The target was a DUF4326 domain-containing protein from Hyphomicrobiales, possibly a single domain of a longer chain. Its site centred on a loop, bordered by a strand and a helix, and the binder was a helical minibinder of 65 residues. Every statement about binding rested on a predicted interface, and the structures too were computed rather than measured.

Target sequence: MTPAQPQRLVLSRRRGFDLQAISQALNGLPAKRVSRPGPWGNPFTIEAVMAEMGLSREAAQARAVEAFGRWIAGLPTELAAHGQPPSRETIRAALAGHNLACWCAAGTPCHADILIAIANSVAPD

Starting binder sequence: SEEEERAIRMMVEDYLSEFDQMSREEREDFIEDVEEELEENGEEVPLWSRAMRILLREMRARMAA

Backbone model:
């Protein structure tokens, strides 16, 4: 009865991994990758944040996602510049109604959650 | 536009800086990742596509050197 809700998926390099089949089996939605080097990747890499801020890998992952959220909202990040983010309109047009997949382990911070929220909201830009 | 060309150049330069620090095996894997993303997204995101096609050309040249 409830409409399918876009969810985060985890990519795998295992032989036989089929993102679209997994996405379909989960909730019937198509999937899109949001990992680098694709157009929806987080330009704030864990490695760069570790180097720039002297953080552990776990802390850098959380910080990279936080920076992505600020960057996509047009706010300062205090990290190296990466140009202009895609507009909210572009994100909605491309990603609405899709499960979004990245390499980040389940339960850990990932920019895919931010993209899901943007792509499937009705909030004006 | 001039702003678009600058954005493309920045994106290409950022990825090439990373690429130059990769092992040969990592470089081969990264090239395949770019090719796959272009196949999937190339028609939908023209600015990004242009950047990736330039990036591919540069990466392939560096593998041959």
């Amino acid at each position: 009865m409830t409409p399918a809700q876009p969810q985060r998926l985890v990519l795998s390099r295992r032989r036989g991994f089929d993102l679209q089949a997994i996405s379909q089996a989960l909730n019937g939605l198509p999937a899109k990758r949001v990992s680098r080097p694709g157009p929806w990747g987080n330009p704030f890499t864990i490695e760069a944040v570790m180097a720039e801020m002297g953080l552990s890998r776990e802390a850098a992952q959380a910080r990279a996602v936080e920076a992505f959220g600020r960057w996509i909202a047009g706010l300062p990040t205090e990290l190296a510049a990466h140009g202009q983010p895609p507009s909210r309109e572009t994100i909605r047009a491309a990603l609405a109604g899709h499960n979004l997949a990245c390499w980040c382990a389940a339960g850990t911070p990932c920019h895919a959650d931010i993209l899901i929220a943007i792509a499937n909201s009705v909030a004006p830009d | 536009s001039e702003e678009e060309e600058r954005a493309i150049r920045m994106m290409v330069e950022d990825y090439l800086s990373e690429f130059d620090q990769m092992s040969r095996e990592e470089r081969e894997d990264f090239i395949e990742d770019v090719e796959e993303e272009l196949e999937e997204n190339g028609e939908e995101v023209p600015l990004w596509s242009r950047a990736m096609r330039i990036l591919l050309r540069e990466m392939r040249a560096r593998m041959a050197a």

The target presented R36, P37, G38, P39 and W40 on the loop, K32 and R33 on the strand, and T90, A93 and A94 on the helix. Each variant was made from the running best, initially the starting design, and compared with it. All swaps were in the binder.

With E18M+V45E, predicted binding was poorer. In helix 1, E18 had formed a salt bridge with target R36, which methionine only grazed. Loop residue 45 still lay against target P39 and W40, but now brought a charge to these largely nonpolar rings. Either swap could have been responsible.

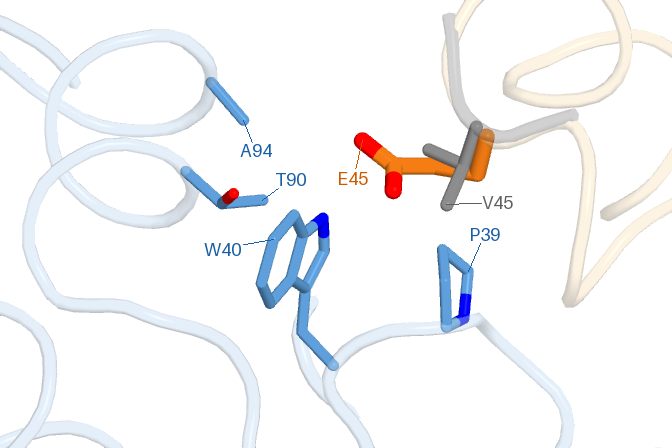
V45E near target P39 and W40, with the old side chain gray, the new one orange and target residues blue. Throughout, dashed lines are the polar contacts of just the one model drawn; the description keeps to bonds found in a majority of the models.

Relative to the running best, Y15Q+E36R was predicted to bind far worse. Glutamine hydrogen-bonded to target R36 but gave up the tyrosine's packing against R36 and P37. In helix 2, the new arginine turned a salt bridge with target R33 into a close approach of like charges, and binder E37 also lost its bridge to R33.

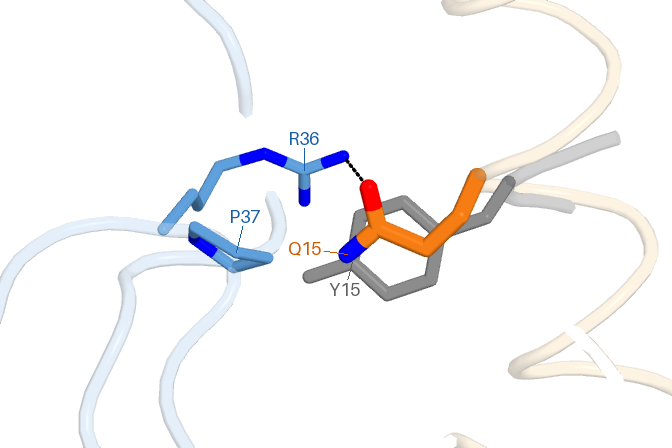
Y15Q with target R36 and P37.

Introducing E37M+E44L left predicted binding intact. Both helix 2 glutamates gave up salt bridges: methionine instead rested against target R33, P37 and G38, while leucine only brushed K32, T90 and A94. Those bridges were apparently dispensable, or offset by nonpolar contact.

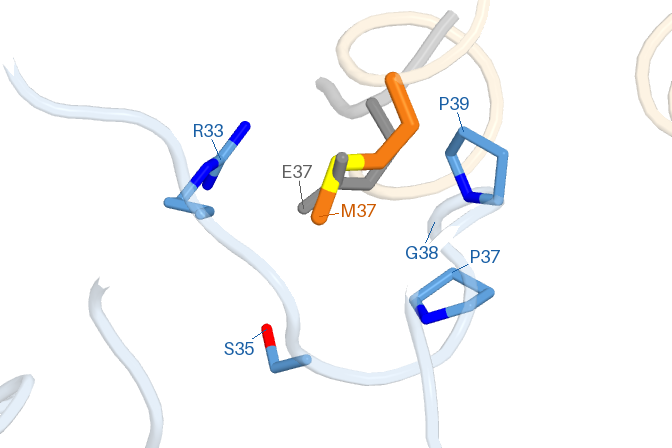
E37M with target R33, P37 and G38.

When Y15V+V45F was applied, modelled contact with the target weakened greatly. Valine, much shorter than tyrosine, lost target P37 and scarcely reached R36, while phenylalanine kept the contacts with P39 and W40. Binder D33 also left target P37, and binder E40 lost its salt bridge with target R33. The added ring at 45 evidently offered no rescue.

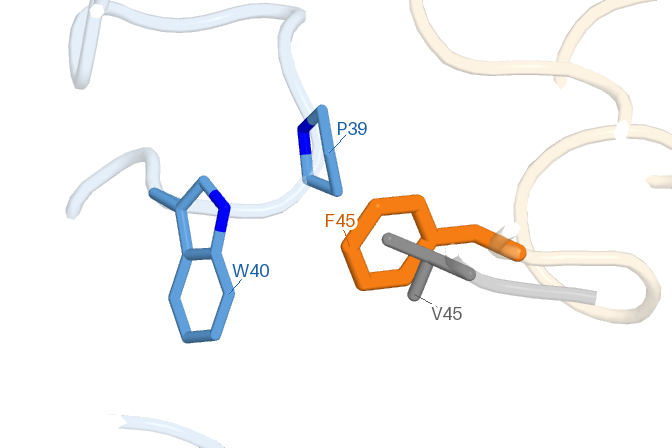
V45F with target P39 and W40.

With E36S+M52D, binding was expected to be far poorer, and the binder could not be placed reliably. Serine removed a charge that had paired with target R33. M52, in helix 3, had only skimmed target P37, but aspartate there may have disturbed the binder's own packing.

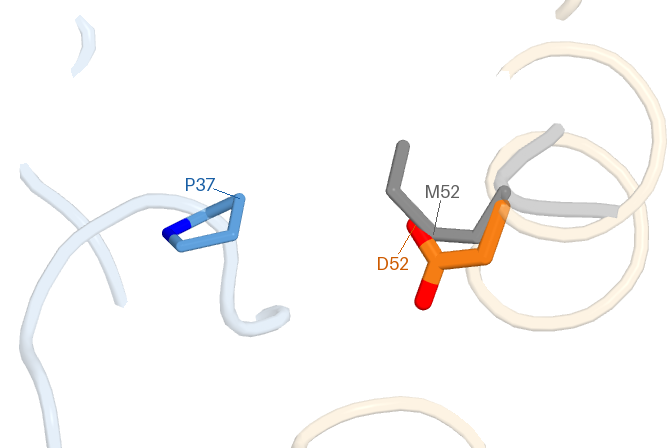
M52D near target P37, with the variant laid onto the earlier design's pose.

Against the running best, E44Q+W48F was predicted to bind far worse, again without a dependable pose. E44 had paired with target K32, and W48, in helix 3, had covered G38 and P39 while hydrogen-bonding to the P37 backbone. Phenylalanine lacks the indole NH for that bond. Since position 44 had tolerated losing its charge, the tryptophan swap was the likelier cause.

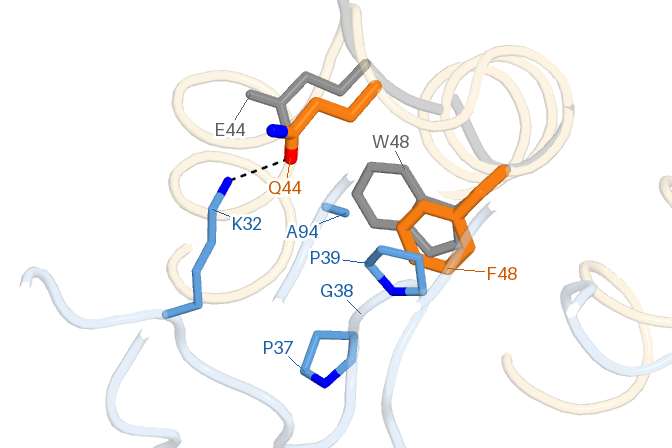
W48F+E44Q with target K32, P37, G38 and P39.

Introducing E37D+E44S made little difference to predicted binding. Aspartate kept the salt bridge with target R33 and traded packing on P37 for a hydrogen bond to the G38 backbone, while serine lost K32. Elsewhere, binder D29 paired with target R13 and binder N41 hydrogen-bonded to target W40, possibly compensating.

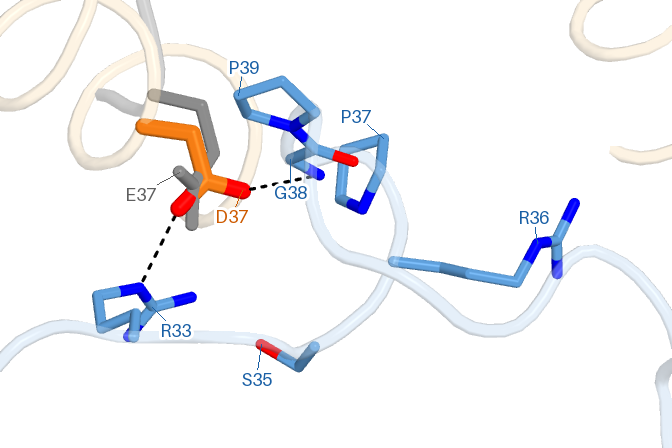
E37D with target R33, P37 and G38.

When E37Q+W48H was applied, the computed interaction weakened sharply. Glutamine lost target R33 and P37, retaining G38. Histidine preserved the tryptophan's hydrogen bond to the P37 backbone and its contacts with G38 and P39. If position 48 was responsible, the bond alone was insufficient and the larger, less polar indole mattered.

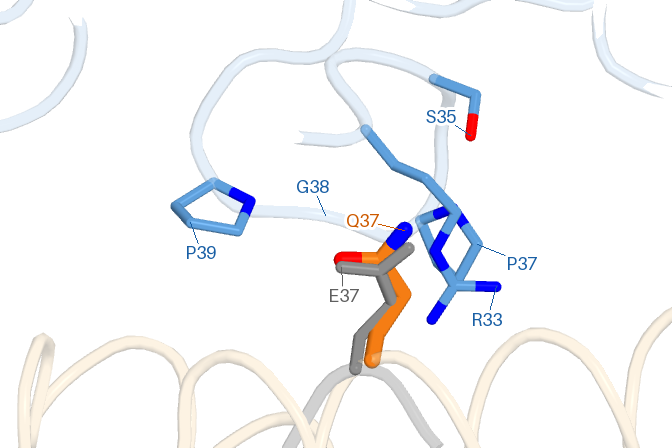
E37Q with target R33, P37 and G38.

With D14S+E37V, predicted binding was poorer. Serine gave up a marginal contact between helix 1 and target H82. Valine stayed against target P37 and G38 but lost R33. Unlike the tolerated methionine, it was short and beta-branched, a shape that suits helices less well and may have contributed.

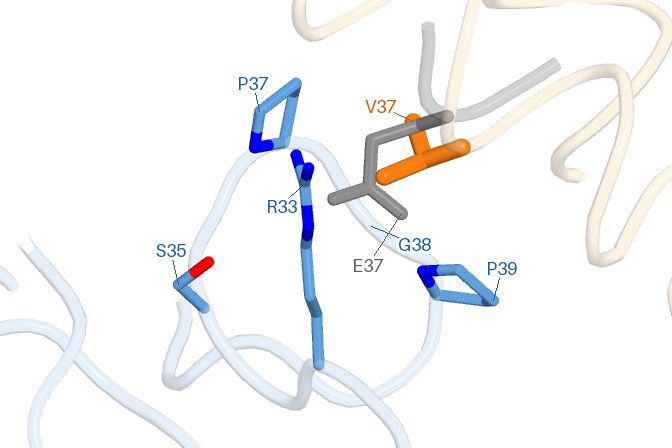
E37V with target R33, P37 and G38.

Relative to the running best, D29E+E44Y was predicted to bind better, and both swaps were carried forward. Tyrosine exchanged the salt bridge with target K32 for packing against W40, A93 and A94, a nonpolar patch suited to an aromatic ring. K32 found new partners in binder E40 and N41, and N41 also hydrogen-bonded to target W40. E29, in helix 2, just reached target R13, where aspartate had made no lasting contact. Tyrosine seemed the likelier contributor, although it was not tested alone.

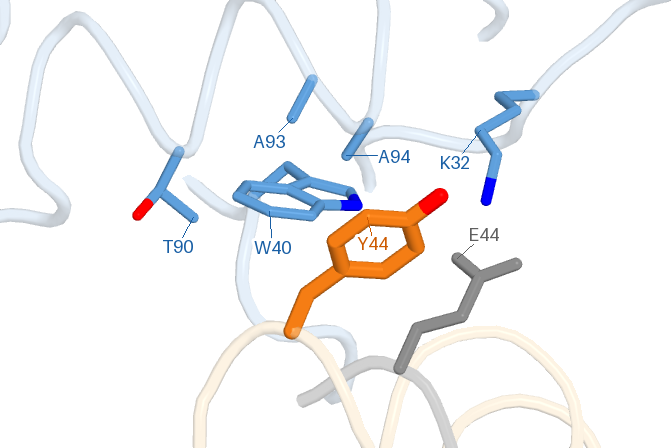
E44Y with target K32, W40, A93 and A94.

Introducing E29Y+E36L left predicted binding about the same. Tyrosine lost the faint contact with target R13, and leucine merely brushed R33 in place of a salt bridge. Neither acid appeared essential, suggesting that the earlier E36S variant had suffered mainly from M52D.

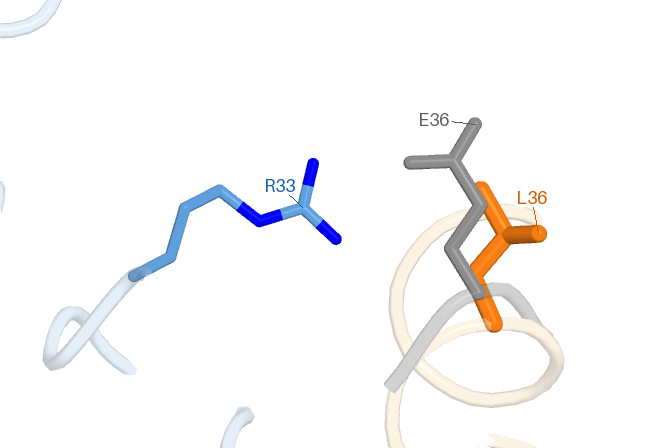
E36L with target R33.

When E37K+V45A was applied, modelled binding weakened greatly and the binder shifted. Lysine replaced the salt bridge to target R33 with packing on R33 and P37 and hydrogen bonds to S35 and the P37 backbone. Alanine kept target P39 but lost W40. Binder E40 and N41 let go of target K32, and N41 no longer packed against W40. A positive charge beside R33 and reduced nonpolar cover were both plausible causes.

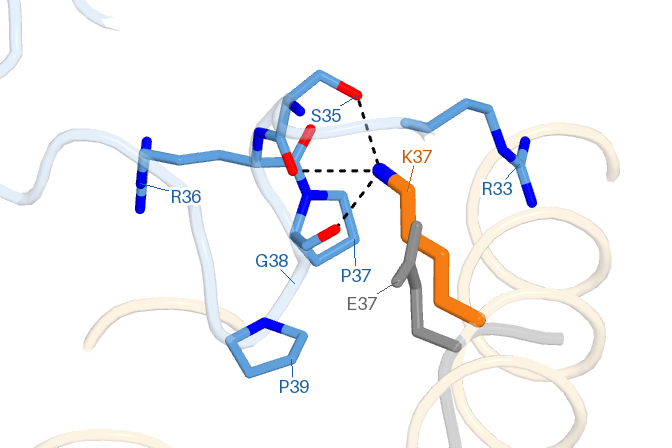
E37K with target R33, S35 and P37.

With Y15M+E18Q, binding was expected to be poorer. Methionine retained target P37 but lost the tyrosine's packing and hydrogen bond with R36, and glutamine barely reached R36 where glutamate had formed a salt bridge. Together the swaps largely released that arginine.

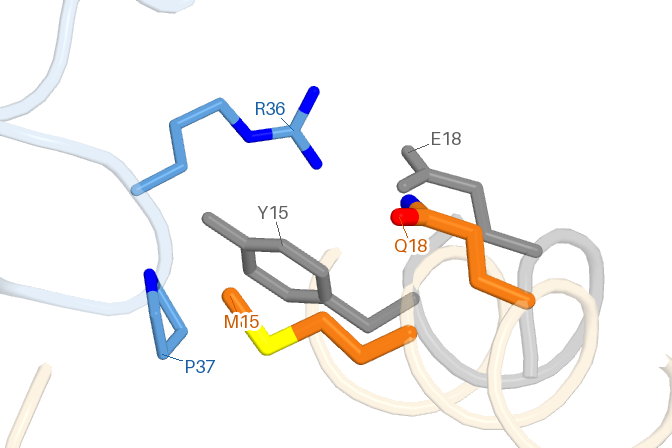
Y15M+E18Q with target R36 and P37.

Against the running best, Y44E+V45I was predicted to bind worse. The restored glutamate abandoned target W40, A93 and A94 and only grazed K32, which also lost its bonds to binder E40 and N41. Isoleucine kept the valine's contacts with target P39 and W40, pointing to removal of the tyrosine as the likelier cause.

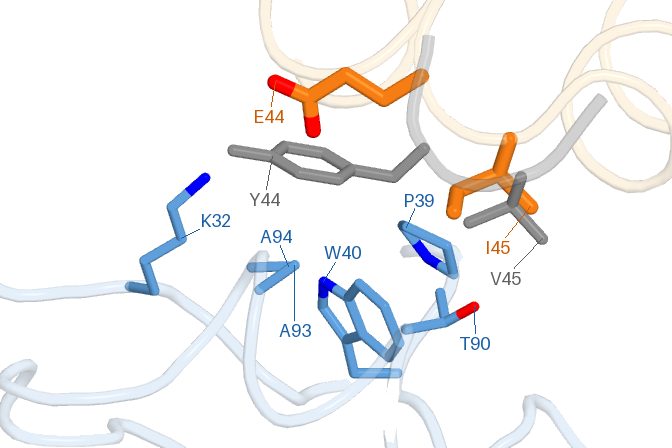
V45I+Y44E with target K32, P39, W40, A93 and A94.

Introducing E37W+W48E lowered predicted binding severely and left the pose uncertain. Bulky tryptophan replaced the acid facing target R33 and G38, and glutamate replaced the indole that had covered G38 and P39. Crowding at 37 was possible, but the result also matched the other replacements of W48.

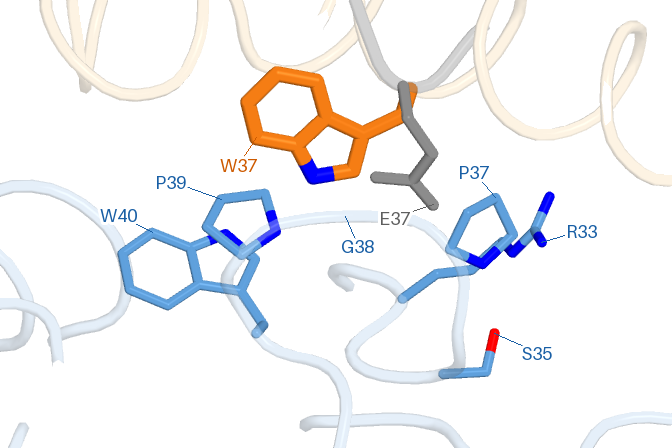
E37W with target R33, P37 and G38.

When E32R+E39A was applied, the computed interaction persisted essentially unchanged. Neither helix 2 position made lasting contact with the target before or after, which presumably explained the tolerance.

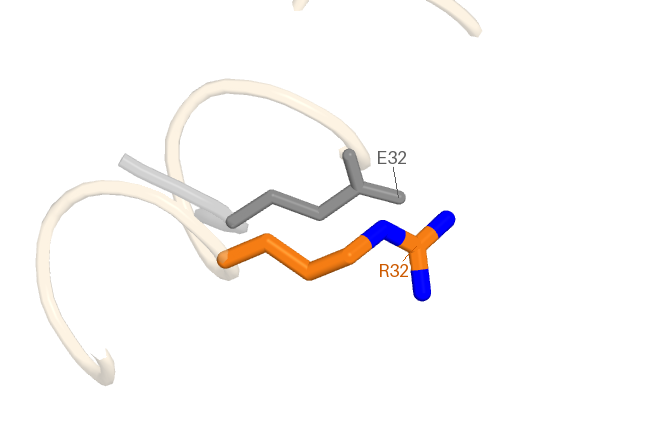
E32R, with no target residue close enough to be drawn.

With M10I+N41D, predicted binding was poorer. In helix 1, isoleucine settled against target H82, whereas methionine had skimmed A81. Aspartate converted the hydrogen bond with target K32 into a salt bridge and kept W40, but lost P39. The contacts gave no clear explanation, though partly burying a charge at 41 may have been costly.

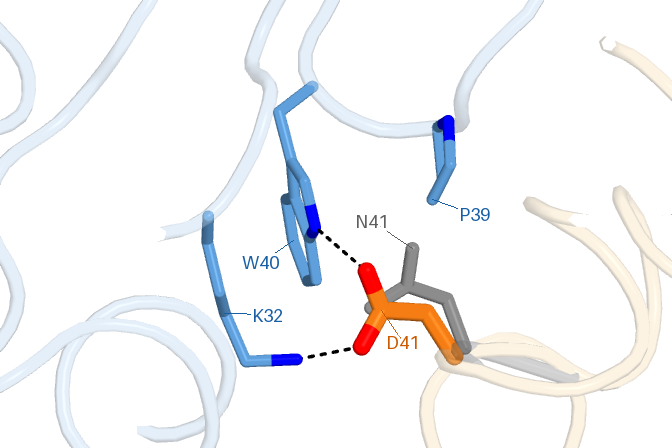
N41D with target K32, P39 and W40.

Relative to the running best, E32R+E37Q was predicted to bind better, and both swaps were kept. The new arginine remained clear of the target, and glutamine stayed against G38 without the salt bridge to R33. Target R33 also lost binder E36 and paired with binder D33 instead, while binder E40 gained packing against target K32. Relief of crowding among the binder's acids was a possible reason, but neither swap was isolated. The result also suggested that W48H had caused the earlier decline alongside E37Q.

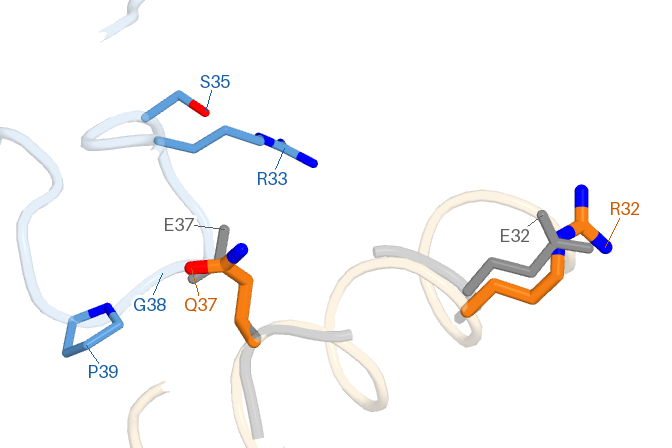
E37Q+E32R with target R33, G38 and P39.

This variant, carrying D29E+E32R+E37Q+E44Y, was the best overall. It was predicted to bind far better than the starting design, with a confidently modelled interface.

Final binder sequence: SEEEERAIRMMVEDYLSEFDQMSREEREEFIRDVEEQLEENGEYVPLWSRAMRILLREMRARMAA

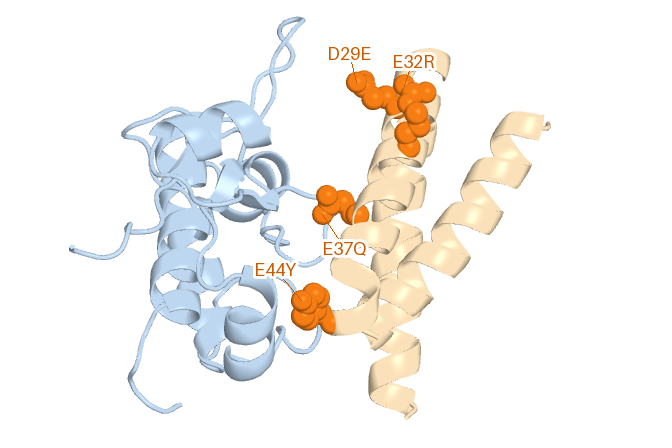
The final complex, with the target pale blue, the binder pale orange and side chains differing from the start as orange spheres.

The predictions favored close, largely nonpolar cover of the target loop from P37 to W40. On the binder, this meant tryptophan at 48 bonding to the P37 backbone, tyrosine at 15 spanning R36 and P37, F30 and V34 against P37, valine at 45 against P39 and W40, and tyrosine at 44 reaching W40, A93 and A94. Around this core, they favored acids at binder 18, 33 and 40 facing target R36, R33 and K32, respectively, with neutral amides at 37 and 41. The acids at 29 and 36 appeared optional.

Because all swaps came in pairs, individual preferences remained inferences. On that basis, the predictions argued against replacing binder Y15 or W48, shrinking or charging V45, placing acids at 41 or 52, and setting a positive charge at 36 or 37 beside target R33.